The target was a rice-tribe (Oryzeae) protein containing a disease resistance R13L4/SHOC-2-like leucine-rich repeat domain: MDELQVRPPRLHLSILELGRLQRVEAQDLDMLARLPELRVLHLEIRNEIFPWTVDGGGLFPKLRTCWMINVPLKFLPGAMPMLRKLHFTVRPSIDGAASDVGLENLPLLNDVLVTLDWEGAMSRQVEEARATLRRQMDAHPNRPAIRLFVC

The starting design was a 91-residue minibinder: RIVELEIDFNDDDLGGYIRVVFELELSPGASEELQEEILREAREIIARAAARIREIIRRNRGREPLRALLREILEVLEEAAEALRRLAAQQ

Folding the sequences together gives this model.
Amino acid sequence: MDELQVRPPRLHLSILELGRLQRVEAQDLDMLARLPELRVLHLEIRNEIFPWTVDGGGLFPKLRTCWMINVPLKFLPGAMPMLRKLHFTVRPSIDGAASDVGLENLPLLNDVLVTLDWEGAMSRQVEEARATLRRQMDAHPNRPAIRLFVC
Amino acid sequence: RIVELEIDFNDDDLGGYIRVVFELELSPGASEELQEEILREAREIIARAAARIREIIRRNRGREPLRALLREILEVLEEAAEALRRLAAQQ
Repeated sequence: MDELQVRPPRLHLSILELGRLQRVEAQDLDMLARLPELRVLHLEIRNEIFPWTVDGGGLFPKLRTCWMINVPLKFLPGAMPMLRKLHFTVRPSIDGAASDVGLENLPLLNDVLVTLDWEGAMSRQVEEARATLRRQMDAHPNRPAIRLFVC
Repeated sequence: RIVELEIDFNDDDLGGYIRVVFELELSPGASEELQEEILREAREIIARAAARIREIIRRNRGREPLRALLREILEVLEEAAEALRRLAAQQ
């Protein structure tokens, strides 16, 4: 009868996919933290936004797949602790070499797909971003598989 | 047993899509008849939520900032979740 008996929720929202969204700002995505049981999050944004910073403190504690089309990301320590599969965007002319994305903060990361958006970038900027991402993955304890898609 | 309750639509006129899955646990101690009744009512709750979301999207086609639309959709989902929780508690 006391706190030693933990009953899992009998109901939870596990999958949310929203696509072809426009007029979204990064701060609007913070509302999604209200869904603590989420296992799969898939968002497709059609407008440019600032990188979405995923706050630390164990937000999205059960999220395993984060598939973010046209969304740049930054991860604080403790965010998405169970995340295994990640897709996000890097825009070298805007976001730079992606050295501050925080992929090292994702302890169970296994697969990464990165879209490198070449628009407005010099070849050197794209290659620097690519090299930085590969270095981060090579240094990651899990050695996640990484695929880079340049568009 | 765990039952998936899904809202899934893609409307070319809206230029977008939404998919939401709720997982509802049916108590193994509940009779077969009670489980079936709960599931039927749960599907009605989901159908109403889906209709409300469809109406929100239809009314906001090309007009409103998505922040308001996303907030309205999340509110519908939270209300559906609360109704489903009350239903599950009858087990």

The site combined an exposed strand edge on the target, around Leu11 to Gly19, with a loop and a helix bearing Asp28, Met31 and Arg34. The binder's second strand paired with that edge, while its second helix lay against the target's helix and strand leucines. All structures and binding outcomes here were computed, and none was checked by experiment. Each mutant was made from the best binder so far, called the reference, and compared with it.

The first mutant, with serine in place of Ala81, was predicted to bind as well as the starting design, which remained the reference. Both small side chains only grazed target Leu11 from the binder's second helix, so the added hydroxyl apparently had little to gain or disturb.

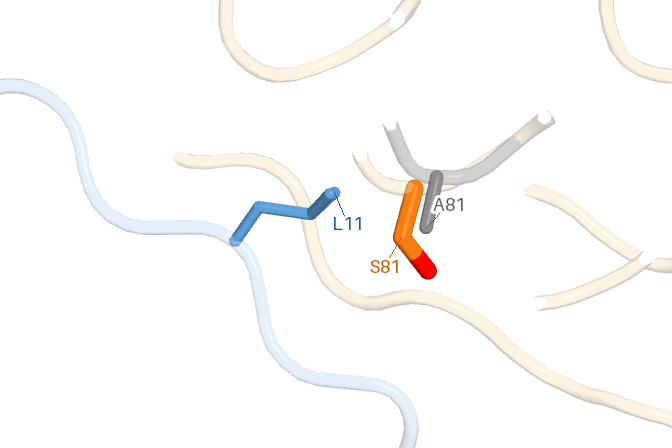
Serine in place of Ala81 beside target Leu11, with the old side chain gray, the new one orange and target residues blue. Here and below, any dashes link polar atoms that lie close in one sampled model; a bond that most other predictions lack is treated as absent in the text.

Between the reference and a mutant with leucine in place of Val21, alanine in place of Arg71 and leucine in place of Ala88, the predictions favored the reference. The paired strands slipped by two residues: position 21 now bonded to the backbone of target His12 instead of Ser14 and Ile15. Ala71 gave up arginine's packing on target Met31, and Leu88 merely brushed target Pro9. No single mutation could be blamed.

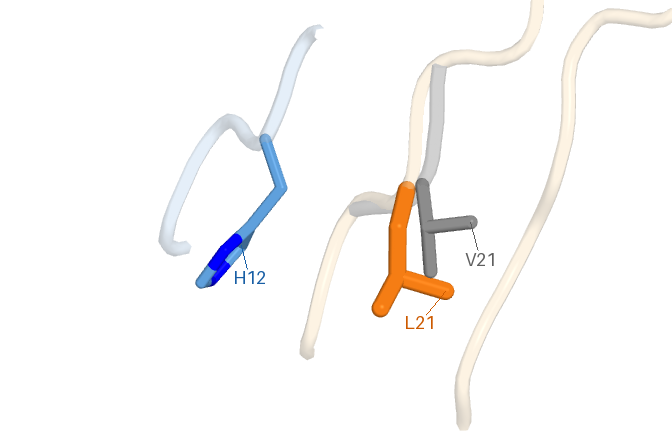
Leucine in place of Val21 near target His12, with the old binder overlaid on the new pose.

With phenylalanine in place of Val21, predicted binding got worse. This strand position kept its backbone bonds and its packing on target Ile15, but farther along, binder Glu25 lost its backbone bond to target Arg10. Valine's compact, beta-branched side chain may suit the paired strand better than a larger one, although the local contacts did not show why.

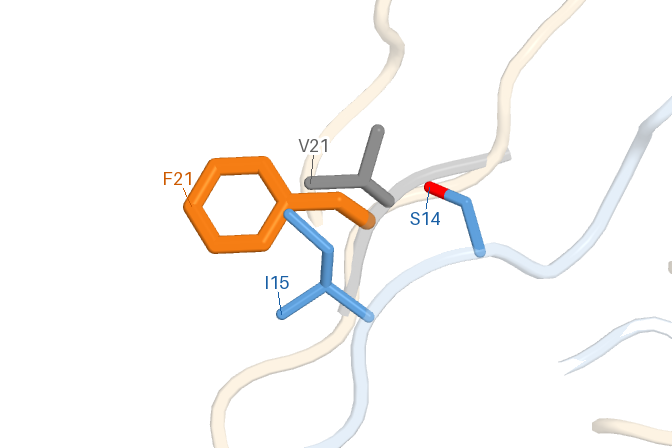
Phenylalanine in place of Val21, with target Ser14 and Ile15.

Histidine in place of Arg67 weakened the modelled binding. From the second helix, arginine had packed against target Asp28 and formed a salt bridge with it. Histidine, shorter and mostly uncharged, only skimmed that area, and the bridge from binder Glu78 to target Arg34 also disappeared. A long, positive side chain seemed to suit this acidic spot.

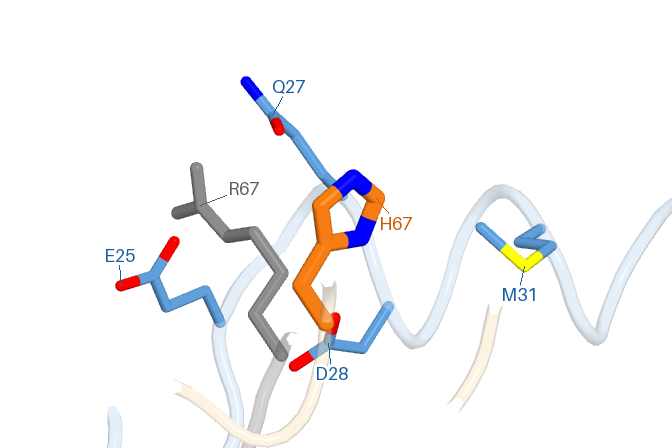
Histidine in place of Arg67, with target Glu25, Gln27, Asp28 and Met31.

A mutant with aspartate in place of Glu23, glutamine in place of Glu25 and methionine in place of Leu77 had seemingly lower predicted affinity. The strand slipped again, so that position 23 paired with target Arg10 instead of His12, and position 25 was left almost free. Asp23 found salt bridges to target Arg7 and Arg10, and Met77 spread across target Leu11 to Leu13, but these apparently did not compensate for the altered pairing.

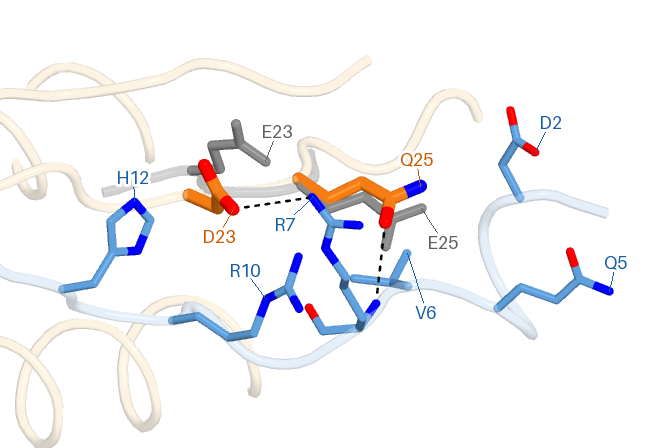
Aspartate in place of Glu23 and glutamine in place of Glu25 near target Arg7, Arg10 and His12, with the old binder overlaid on the new pose.

With glutamine in place of Glu23, histidine in place of Arg67 and phenylalanine in place of Leu70, the interface was computed to bind worse. Gln23 kept its backbone pairing but lost the side-chain hydrogen bonds to target His12 and Ser14 and the salt bridge to target Arg39. His67 again made no salt bridge to target Asp28. Phe70 left target Met31 for a patch including Leu18, Leu21 and Val24. Since His67 had been unfavorable alone, the other mutations could not be judged.

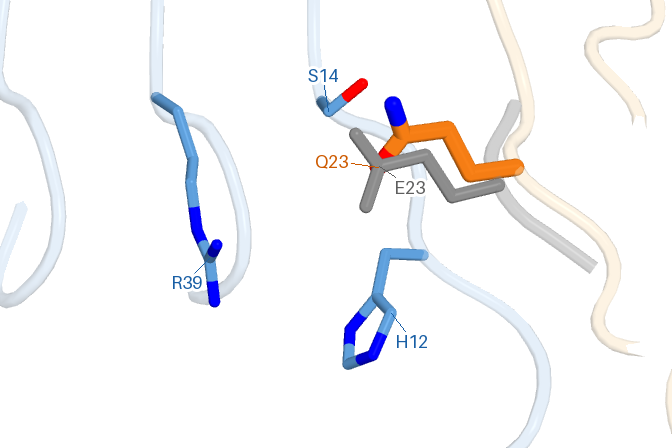
Glutamine in place of Glu23, with target His12, Ser14 and Arg39.

Lysine in place of Tyr17, lysine in place of Phe22 and aspartate in place of Glu25 together gave a mutant predicted to bind worse. The binder took a different pose. Tyrosine had covered target Glu17 to Arg20 and hydrogen-bonded to His42, whereas Lys17 sat by target Ile15 and Glu17. Lys22 lost the ring's contact with target Leu13 and brought a positive charge near target Arg10, while Asp25 made no lasting contact. Lost aromatic packing and charge repulsion were both plausible causes.

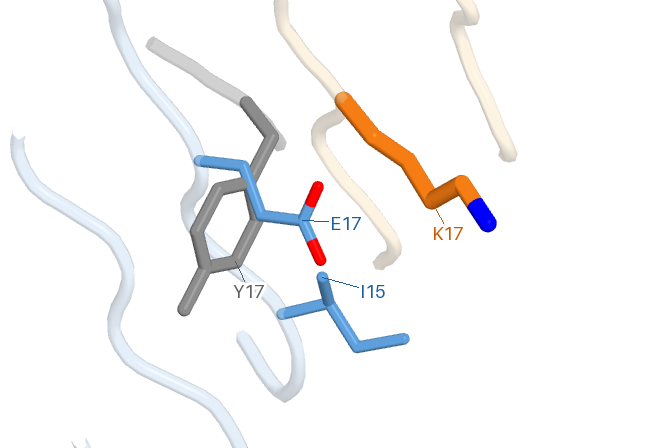
Lysine in place of Tyr17 near target Ile15 and Glu17, with the old binder overlaid on the new pose.

Of the reference and a mutant with threonine in place of Gly16, the better predicted binder was the mutant, which became the reference. The contacts offered little explanation, since both residues only brushed the target around Gly19 and Arg20. Threonine favors extended backbones while glycine is very flexible, so it may have steadied the start of the binder's pairing strand.

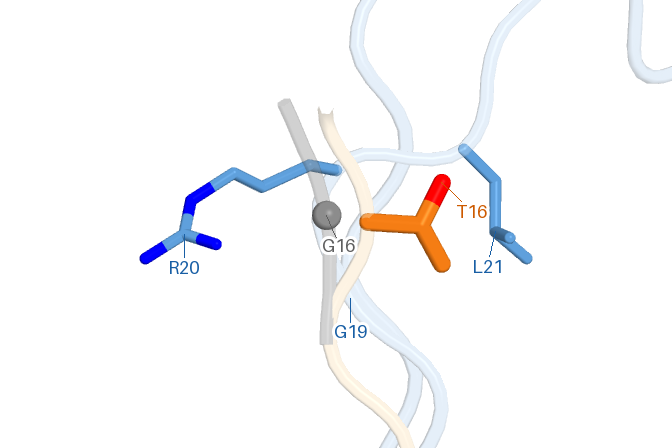
Threonine in place of Gly16, with target Gly19, Arg20 and Leu21.

With glutamate in place of Asn10, in the binder's first strand, predicted binding declined. Asparagine had hydrogen-bonded to target Arg20; glutamate hardly reached it, despite their opposite charges. Binder Tyr17 also lost its packing on that arginine, suggesting a wider local disturbance. A nearby complementary charge did not guarantee a salt bridge.

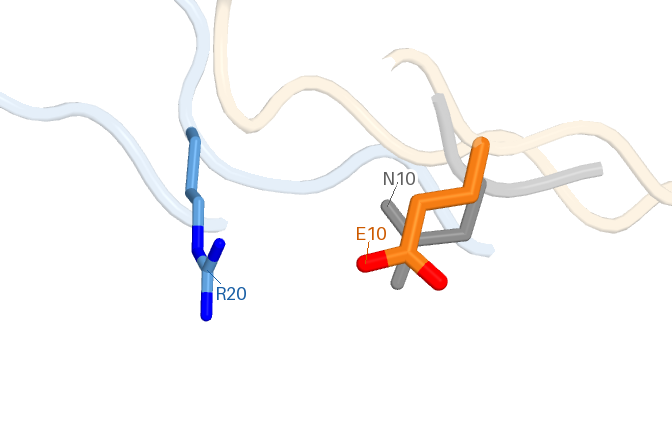
Glutamate in place of Asn10 beside target Arg20.

Proline in place of Glu64 preserved the computed binding and was not retained. This binder loop position went from no stable contact to a glancing one with target Arg23. A backbone hydrogen bond from binder Gly62 to that arginine vanished at no evident cost.

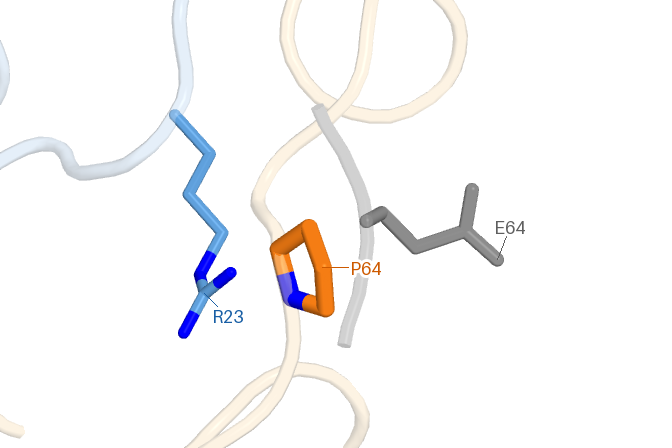
Proline in place of Glu64 near target Arg23, with the old binder overlaid on the new pose.

A mutant with serine in place of Leu14, histidine in place of Asn60 and alanine in place of Leu66 had higher predicted affinity and became the reference. Leu66, in the second helix, had packed on target Leu21 and Val24. Alanine kept the Val24 contact and gained a backbone bond to target Arg23, perhaps because a smaller side chain let the main chains approach. Binder Thr16 now hydrogen-bonded to the backbone of target Arg20, while Asn10 lost its bond to that residue. The new loop serine only grazed target Arg46, and His60, in the first helix, made no steady contact. The gain could be credited only to the three mutations together.

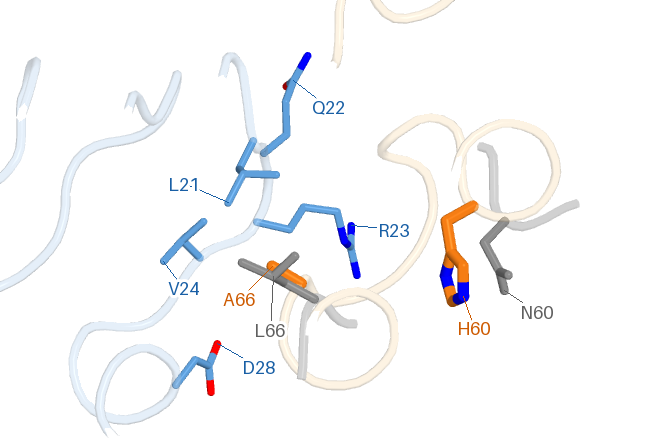
Alanine in place of Leu66 and histidine in place of Asn60, with target Leu21 to Val24 and Asp28.

With tyrosine in place of Glu23, the modelled interface bound no differently, and glutamate stayed. Tyrosine lost the hydrogen bond to target Ser14 but kept both the packing on it and the backbone pairing with target His12. In this reference, the main chain seemed to matter more here than the charge.

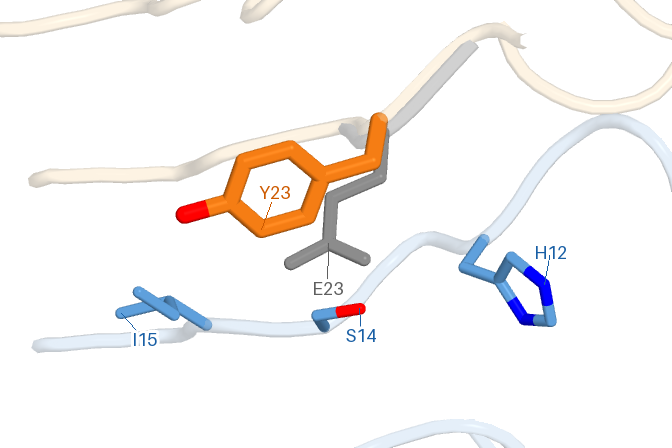
Tyrosine in place of Glu23, with target His12, Ser14 and Ile15.

Tyrosine in place of Phe22 was judged equivalent in predicted binding, leaving the reference unchanged. Either ring packed from the strand onto target Leu11 and Leu13, and the hydroxyl added no new interaction.

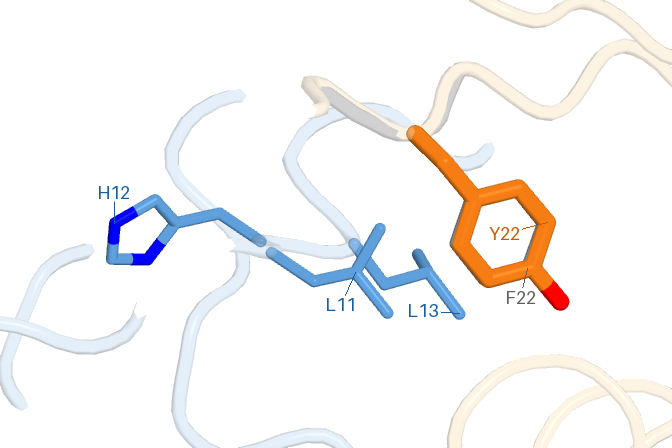
Tyrosine in place of Phe22, with target Leu11, His12 and Leu13.

Between the reference and a mutant with valine in place of Leu74, the predictions favored neither, so leucine was kept. The shorter helix side chain lost target Met31 but still packed on target Arg34 and Leu35. Binder Leu77 also reached that leucine, possibly making up the difference.

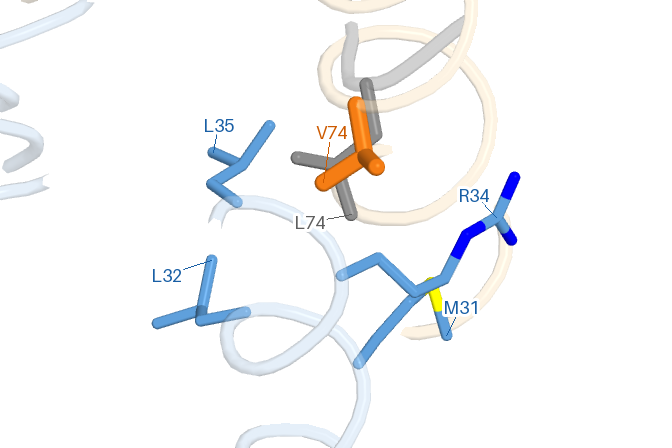
Valine in place of Leu74, with target Met31, Leu32, Arg34 and Leu35.

With arginine in place of Thr16, aspartate in place of Val20 and arginine in place of Glu75, predicted binding got far worse. Arg16 lost threonine's hydrogen bond and lay against target Arg20, a like charge. Asp20 still packed on target Leu13, setting a carboxylate against a hydrophobic surface, which is usually costly. Arg75 lost glutamate's slight contact with target Arg34. The aspartate was a likely culprit, but it was never tested alone.

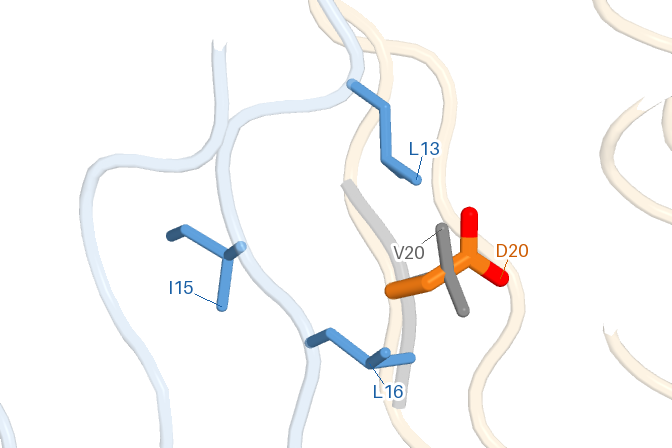
Aspartate in place of Val20, with target Leu13, Ile15 and Leu16.

The best design overall carried Ser14, Thr16, His60 and Ala66. It had a confidently modelled interface and was predicted to bind far better than the starting design: RIVELEIDFNDDDSGTYIRVVFELELSPGASEELQEEILREAREIIARAAARIREIIRRHRGREPARALLREILEVLEEAAEALRRLAAQQ

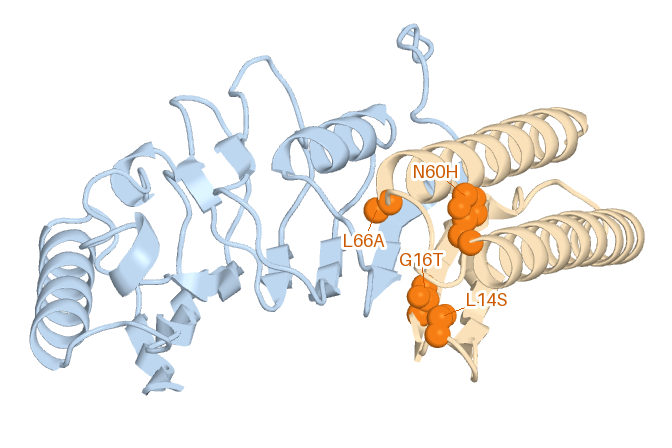
The final complex, with the target pale blue, the binder pale orange and side chains that differ from the start as orange spheres.

For this target, the predictions favored a binder strand paired in register with target Arg10 to Gly19, through binder positions 17, 19, 21, 23 and 25. They favored threonine over glycine at 16 and valine over phenylalanine at 21, and the best design kept Tyr17 against target Arg20 and Arg19 bridging to target Glu17. Hydrophobic binder residues at 18, 20, 22 and 24 covered the target's strand leucines. Either phenylalanine or tyrosine served at 22, and position 23 accepted tyrosine as well as glutamate.

On the binder's helix, the predictions favored arginine at 67 opposite target Asp28, and hydrophobic packing from 70 and 74 on the target's helix, with leucine or valine at 74. Alanine at 66, tested only in combination, accompanied backbone contact with the target's loop. They disfavored histidine at 67, glutamate at 10, and combinations that shifted the strand register, put charges on the leucine surface or brought positive side chains against the target's arginines.